The site on this BMC domain-containing protein posed a mixed chemical problem. A binder had to satisfy the backbone hydrogen-bonding groups of an exposed strand, cover neighbouring aromatic and aliphatic side chains, and accommodate the charged residues among them.

The target sequence was: MSESYTAVGMVEFNSIAAGIDAADQMVKTAQVDPLFFKTICPGKFVAAVTGDVAAVSASVNAGRETHADALVDWFIIPNIHRDVIGALAGATGITERGALGIIETFSAASIVVASDAAVKAADVQLLDVRVALGLGGKGYALMTGDVAAVNAAVEAGSTAAAESGLLVSKVVIPSPAETVFEQIA

The starting design, a 67-residue minibinder, was: SNLSGVYSPEYHKALQLMAAFYFKLKAEGKTVEEARKDFEKFIDENPGYNREYMEELAEYLLAELAQ

Folding the sequences together gives this model.
């Protein structure tokens, strides 16, 4: 059975009403699944979808055109690992606790690419991948696994982010406190 | 290599440029007040970029510097 990779598309608006209207068109225009549709301070809106690259491209193009004058930013990234898709959608859970890896970047696109590189490089579990402040704002990825796997994953992911000049920080905690895990997982 | 994918080219290029300038100012130990003036001058010196994007990014990066 051939594996299929999925694309991620995101569109950001400086109007919540325009963003909701555009998100509706994005899901009506093509066979995509929502990752999240949410407001971001101050008064911005982000619509994120996944699907095959042709569907995501059609969806993002519809979002860009619905309210072009409210459009702030957009991207389409193909060939993204399913674990990154799950983390973006908030569908993660802790199965085993290990070392903790954190990558922080200046953009949503760079954290998606960094997270993808991380999970492809080593056997880690993504706990969270988050777009904190919009597409041109802070992103972070949180992962766990044995120390060697987390070190390898963080190195691969941070190298990918650094190639675009958007890496903010990287951290590996080999033996994180139990309460840290409980509060951030 | 850079990020793989298709992006809003104006905003993405402005972000990369402004992030590079931010890291320079941070390495120089600039205060938020000094950095604000430096960002304003830098934006004026780079008129080929969308000014509204550059100003928005400057405010975001100044907030980041203040942390």
């Amino acid at each position: 059975m051939s594996e299929s990779y999925t694309a991620v598309g995101m569109v950001e608006f400086n109007s919540i009403a325009a963003g909701i209207d555009a998100a509706d068109q994005m899901v009506k225009t093509a066979q995509v699944d929502p990752l999240f549709f949410k407001t971001i301070c101050p008064g911005k809106f982000v619509a994120a979808v996944t699907g095959d690259v042709a569907a995501v491209s059609a969806s993002v193009n519809a979002g860009r055109e619905t309210h072009a004058d409210a459009l702030v930013d957009w991207f389409i990234i193909p060939n993204i690992h399913r674990d990154v898709i799950g983390a973006l959608a908030g569908a993660t859970g802790i199965t085993e606790r290990g070392a903790l890896g954190i990558i922080e970047t200046f953009s949503a696109a760079s954290i998606v690419v960094a997270s993808d590189a991380a999970v492809k490089a080593a056997d880690v579990q993504l706990l969270d991948v988050r777009v904190a402040l919009g597409l041109g704002g802070k992103g972070y990825a949180l992962m766990t696994g044995d120390v060697a796997a987390v070190n390898a994953a963080v190195e691969a992911g941070s190298t990918a982010a650094a190639e675009s000049g958007l890496l903010v920080s990287k951290v590996v905690i080999p033996s994180p406190a139990e309460t840290v895990f409980e509060q951030i997982a | 290599s850079n990020l793989s994918g298709v992006y809003s080219p104006e905003y993405h290029k402005a972000l990369q440029l402004m992030a590079a300038f931010y890291f320079k100012l941070k390495a120089e130990g600039k205060t938020v007040e000094e950095a604000r003036k430096d960002f304003e001058k830098f934006i004026d010196e780079n008129p080929g970029y969308n000014r509204e994007y550059m100003e928005e990014l400057a405010e975001y990066l100044l907030a980041e510097l203040a942390q």

All structures and binding outcomes described here were computed, not measured. In the starting model, the binder's N-terminal loop ran along target Trp74 to Ile77, while helices 1 and 3 gathered around target Phe106. Each mutant was made from, and compared with, the best design so far, termed the incumbent.

## Mutant 1

Ala19→Val/Tyr53→Trp enlarged binder residues with marginal contacts: Ala19 in helix 1 grazed target Phe106, Gly165 and Leu166, and Tyr53 in helix 3 grazed Leu71 and Val72. The ranking was essentially unchanged, and neither mutation was kept. Val19 rested against target Phe106 and Leu166 while Trp53 stayed peripheral, so the added packing brought no evident net benefit.

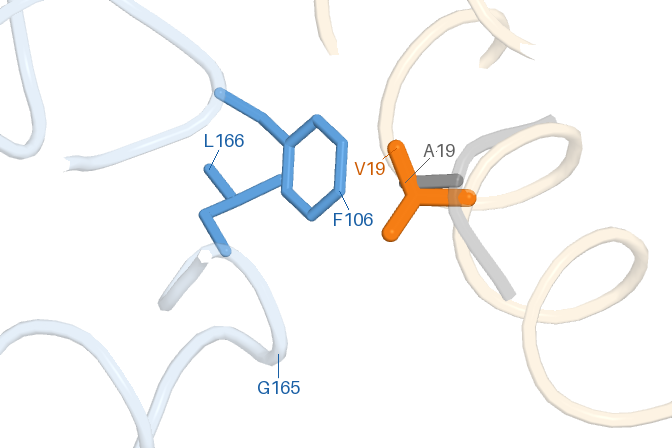
Ala19→Val is shown with the old side chain in gray, the new in orange, and target Phe106, Gly165 and Leu166 in blue. Only one of the repeated predictions is pictured each time, with dashes for its possible hydrogen bonds; only those that persist from model to model count as bonds in the text.

## Mutant 2

Ser4→Arg/Glu64→Arg replaced a loop serine that brushed target Ile77, Pro78 and Val113, and a helix 3 glutamate that touched target Phe106 and paired with Lys138, close to the like-charged Glu104. The mutant ranked worse. It could not be placed reliably on the target, possibly because a salt bridge had given way to repulsion from Lys138.

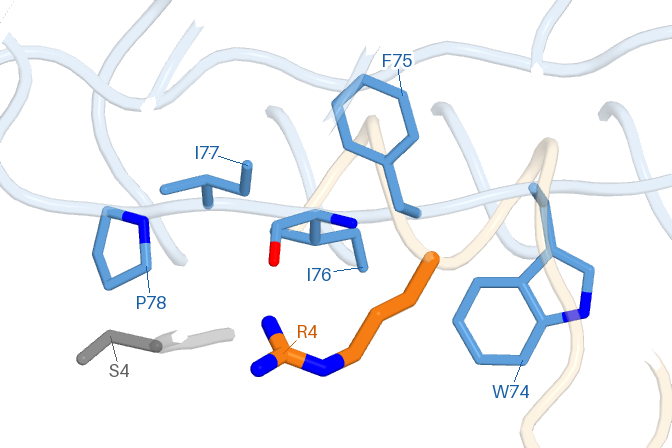
Ser4→Arg is overlaid on the incumbent's pose beside target Trp74 to Pro78.

## Mutant 3

Leu3→Thr/Gly5→Pro/Ser8→Asn/Tyr11→Trp altered the N-terminal loop and helix 1. Leu3 had lain against target Ala109, Ser110, Val113 and Ser164, and Gly5 had skimmed Ile76 to Pro78. Ser8 had shared a backbone hydrogen bond with target Trp74, and Tyr11 had covered Val72 and Asp73.

The combination was predicted to stabilize the complex greatly and became the incumbent. Thr3 and Pro5 now met target Ile77, which binder Tyr7 released, while Asn8 and Trp11 preserved their predecessors' contacts. Proline restricts backbone motion and may have preorganized the loop for strand pairing, although no mutation was tested alone.

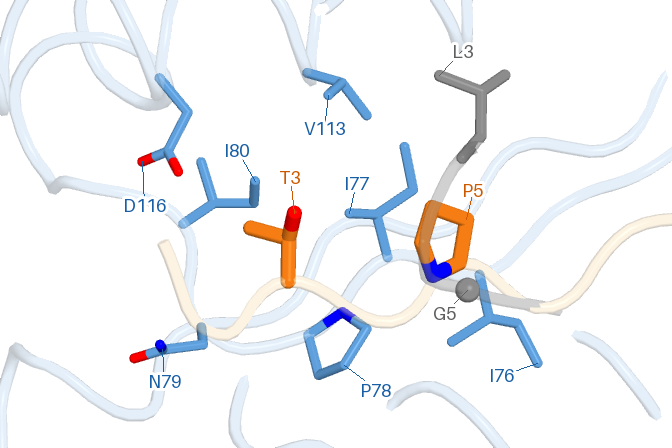
Leu3→Thr/Gly5→Pro appears near target Ile77, Asn79 and Val113, with the old binder overlaid on the new pose.

## Mutant 4

In Asn2→Glu/Glu56→Leu, the loop asparagine had only brushed target Asn79, whereas the helix 3 glutamate had formed a salt bridge with target Lys44. This pair ranked far worse, and no dependable binding geometry emerged. Depriving Lys44 of its counter-charge was a plausible cause.

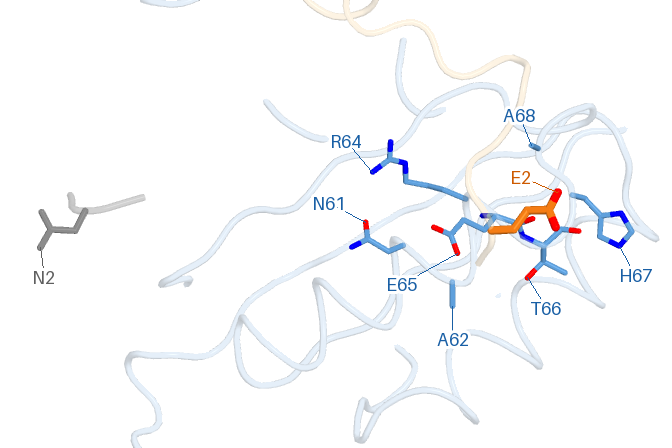
Asn2→Glu is superimposed on the incumbent's pose, with target Asn61, Arg64 and Glu65 among the residues drawn.

## Mutant 5

Asn8→Asp/Glu56→Tyr/Leu61→Arg/Gln67→Met changed the binder's partners for target Trp74, Lys44 and Phe106, respectively, and a terminal residue grazing Lys138. Strong destabilization was predicted, with the binder's position unresolved. Losing the salt bridge and bringing charge into the hydrophobic cluster around Phe106 could each have contributed.

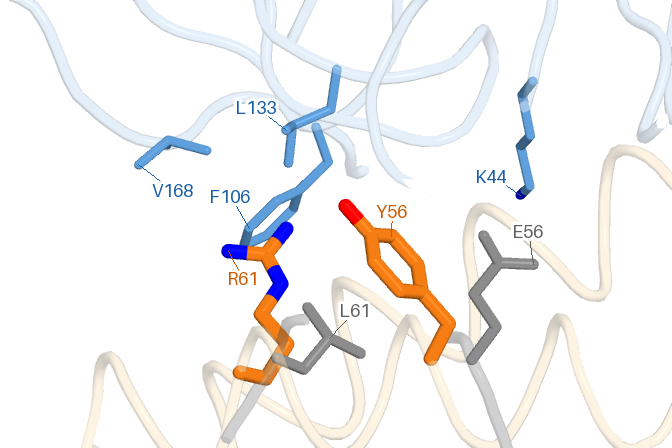
Glu56→Tyr/Leu61→Arg is overlaid on the incumbent's pose near target Lys44, Phe106 and Leu133.

## Mutant 6

Asn8→Arg/Ala19→Thr/Leu57→Val/Tyr60→Trp combined another change opposite target Trp74 with changes at light contacts, Ala19 near target Leu166 and Leu57 near Gly136. Tyr60, in helix 3, had nestled among target Phe106, Leu133, Gly137 and Lys138, hydrogen-bonding to the lysine's backbone. The result ranked far worse. No trustworthy arrangement was found, but tryptophan may have been too bulky for the tyrosine's niche.

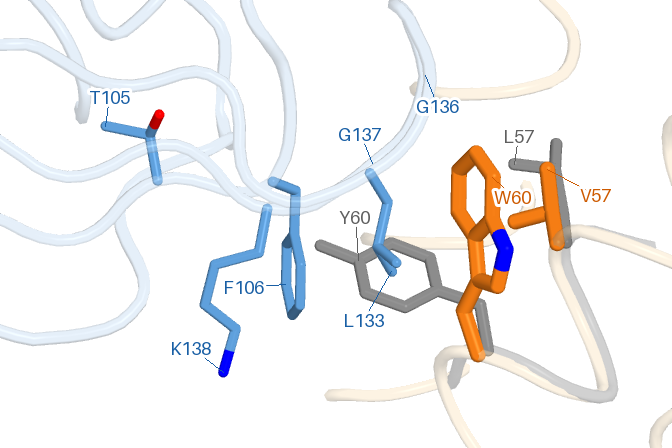
Leu57→Val/Tyr60→Trp is placed in the incumbent's pose beside target Phe106, Leu133 and Gly136 to Lys138.

## Mutant 7

Leu15→Ala/Glu64→His shortened the helix 1 residue touching target Leu166 and replaced the acid contacting target Phe106 and Lys138. These mutations were predicted to destabilize the complex severely. The placement was uncertain, leaving lost hydrophobic burial and lost charge pairing as candidate explanations.

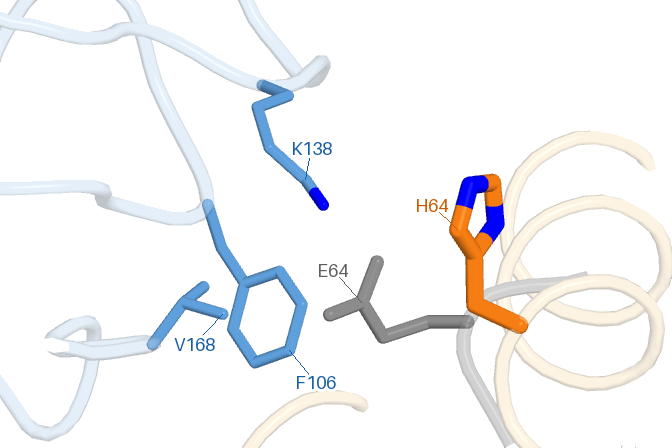
Glu64→His is overlaid on the incumbent's pose with target Phe106, Lys138 and Val168.

## Mutant 8

Asn2→Thr/Asn8→Tyr exchanged the loop asparagines that grazed target Asn79 and paired with target Trp74. The design ranked worse. The Thr2 backbone gained a hydrogen bond to Asn79, and binder Thr3 bonded to target Asp116, but Tyr8 touched Trp74 without the backbone hydrogen bond. Strand pairing apparently mattered more than the polar additions.

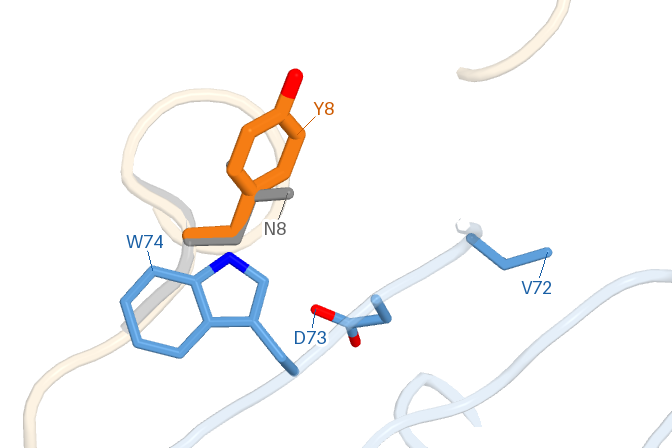
Asn8→Tyr is shown beside target Val72, Asp73 and Trp74.

## Mutant 9

Gln16→Leu/Tyr60→Phe removed polar groups from helix 1 and helix 3 residues that had hydrogen-bonded to the target backbone at Ser164 and Lys138. A far worse ranking followed. The binder adopted a different pose, with Leu16 against target Thr6, Ala7, Val8, Thr50 and Ile85, and Phe60 against Arg82 and Gly86. One or both lost bonds had probably helped specify its orientation.

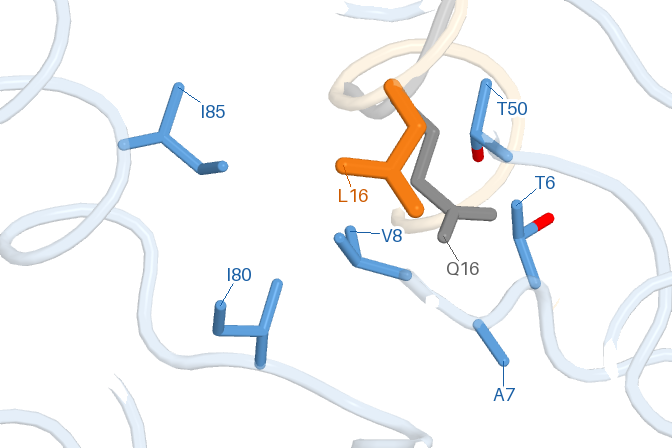
Gln16→Leu appears near target Thr6 to Val8, Thr50 and Ile85, with the old binder overlaid on the new pose.

## Mutant 10

Ser1→Tyr/Asn8→Asp altered the binder's first residue, which had no persistent partner, and the asparagine paired with target Trp74. The predicted destabilization was large. Although Tyr1 reached target Met1, Tyr5 and Asn79, and binder Thr3 and Pro5 gained packing, Asp8 nearly disengaged from Trp74 and binder Trp11 left target Val72. Extra terminal contacts again seemed unable to offset disrupted strand pairing.

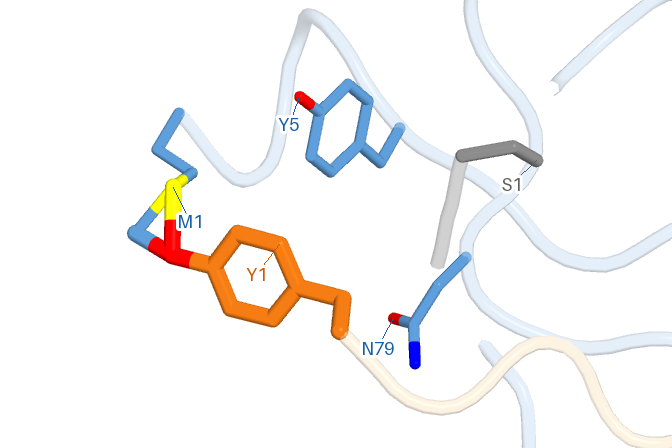
Ser1→Tyr appears with target Met1, Tyr5 and Asn79, the old binder being superimposed on the new pose.

## Mutant 11

Pro5→Met/Phe23→Tyr/Tyr60→Asp/Leu61→Glu replaced the proline on target Ile77 together with helical residues surrounding target Phe106. It ranked far worse and yielded no credible docking geometry. Carboxylates are costly to remove from water, so those at binder positions 60 and 61 probably suited this nonpolar surface poorly.

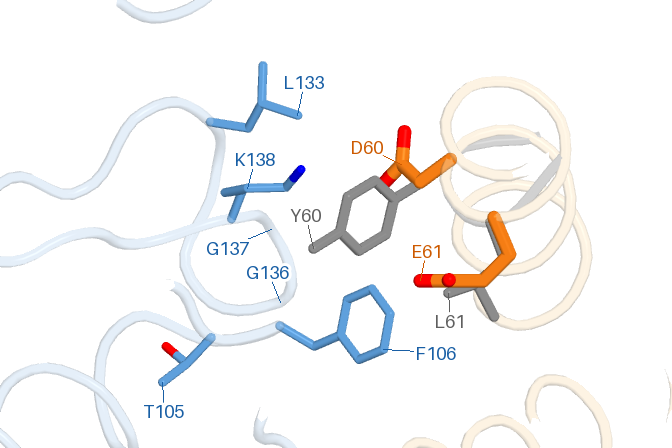
Tyr60→Asp/Leu61→Glu is overlaid on the incumbent's pose near target Phe106, Leu133 and Lys138.

## Mutant 12

Tyr7→Gln/Ala19→Val changed a loop tyrosine lying on target Phe75 and Ala109, and the alanine just reaching target Phe106 and Leu166. This mutant ranked better, and both mutations were carried forward. Gln7 retained only Phe75, while Val19 engaged Phe106 and Leu166. Binder Thr3 and Pro5 gained contact with target Asn79 and Val113, respectively, and binder Glu64 withdrew from Phe106. Because Val19 had brought no net gain alongside Trp53, resettling of the loop may have contributed, alone or with the valine.

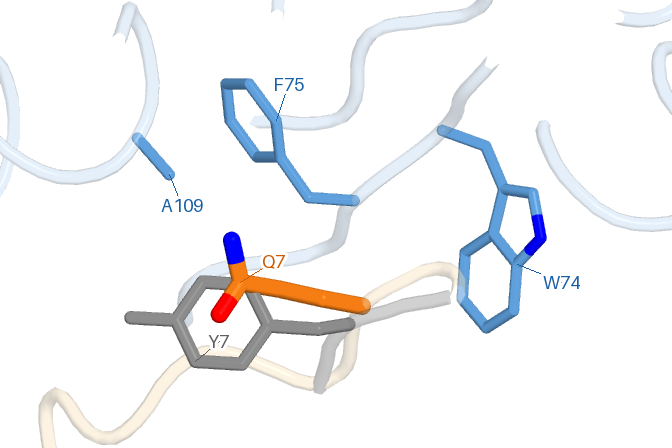
Tyr7→Gln is shown with target Trp74, Phe75 and Ala109.

## Mutant 13

Trp11→Phe/Glu64→Asp shrank both the ring over target Val72 and Asp73 and the acid paired with target Lys138 near Glu104. Predicted to stabilize the complex, it became the incumbent. Phe11 additionally reached target Gly136, and Asp64 kept the salt bridge without the close approach to Glu104.

Along helix 3, Tyr53 hydrogen-bonded to the backbone of target Val72, and Leu57 settled against Gly136. Binder Tyr60 left target Phe106 and traded its bonds to the Phe106 and Lys138 backbones for one to Gly134. The smaller side chains may have let this helix seat more favorably.

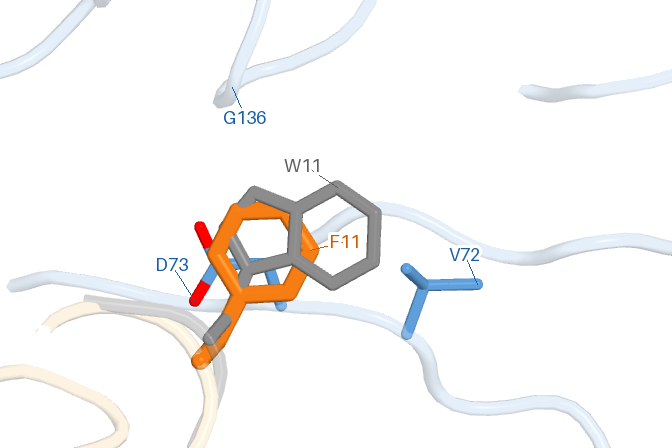
Trp11→Phe is shown beside target Val72, Asp73 and Gly136.

## Mutant 14

Ala20→Asp/Asp64→Glu charged a helix 1 position with no lasting target contact and lengthened the acid facing target Lys138. The ranking hardly moved, so the incumbent stood. Asp20 remained unengaged and Glu64 kept the salt bridge, while binder Tyr60 returned from target Gly134 to Phe106 and Leu57 loosened from Gly136. Either acid thus seemed acceptable, hinting, without proof, that Phe11 drove the preceding gain.

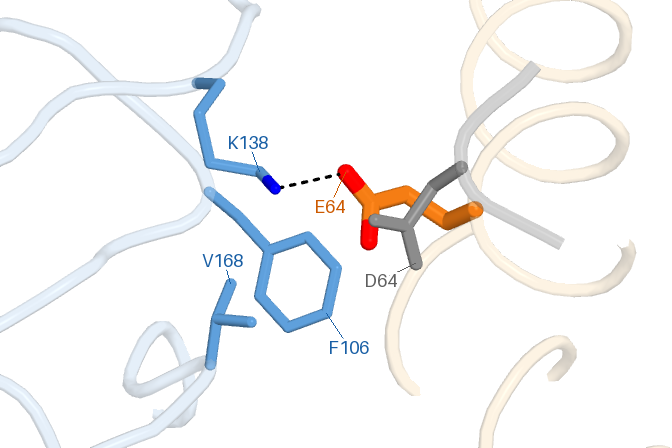
Asp64→Glu is shown with target Phe106, Lys138 and Val168.

## Mutant 15

Thr3→Gln/Phe11→Arg replaced the loop residue touching target Asn79 and the ring covering target Val72, Asp73 and Gly136. The mutant ranked far worse, with no well-defined position on the target. Despite the nearby Asp73, flexible, charged arginine was probably a poor substitute for aromatic packing, though Gln3 may have shared responsibility.

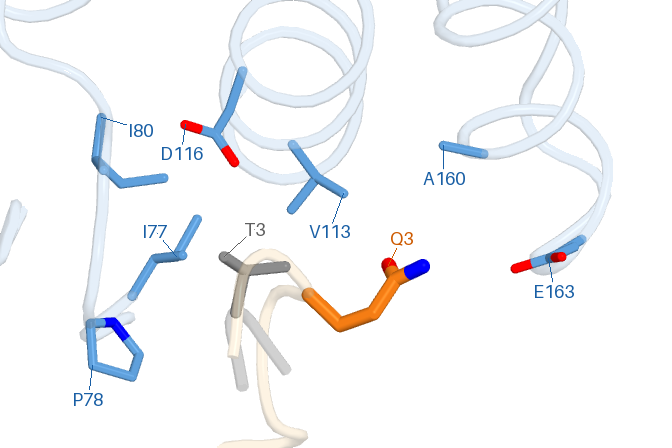
Thr3→Gln is overlaid on the incumbent's pose near target Ile77, Ile80, Val113 and Asp116.

## What the predictions favored

The best design was mutant 13, which ranked far better than the start and had a confidently predicted interface. It carried Leu3→Thr/Gly5→Pro/Tyr7→Gln/Ser8→Asn/Tyr11→Phe/Ala19→Val/Glu64→Asp.

Its sequence was: SNTSPVQNPEFHKALQLMVAFYFKLKAEGKTVEEARKDFEKFIDENPGYNREYMEELAEYLLADLAQ

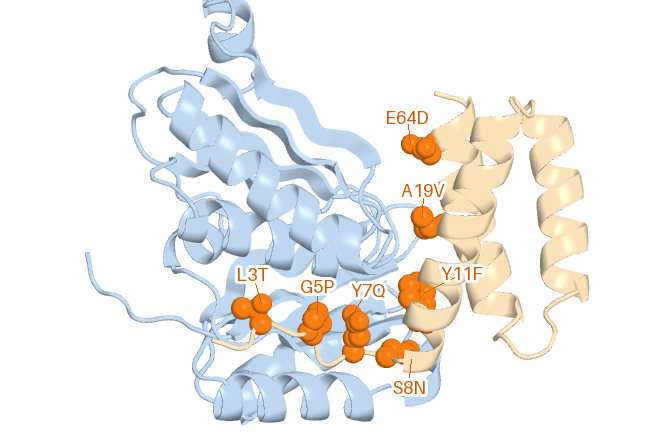
The final complex is shown with the target in pale blue, the binder in pale orange, and side chains differing from the start as orange spheres.

Since mutations always came in groups, preferences at single positions remained inferences. The predictions favored a binder loop paired through the backbones of Val6 and Asn8 with target Ile76 and Trp74, supported by proline at position 5, a compact neutral residue at 8 and an aromatic ring at 11. They also favored largely nonpolar side chains at binder positions 15, 19, 22, 23 and 61 over target Phe106 and Leu166. Around this core, binder Gln16 and Tyr60 supplied hydrogen bonds to the target backbone, and acids at 56 and 64 matched target Lys44 and Lys138. Designs fared worse when they removed those polar anchors, put charge into the hydrophobic contacts, or placed a bulky or charged residue at binder position 8.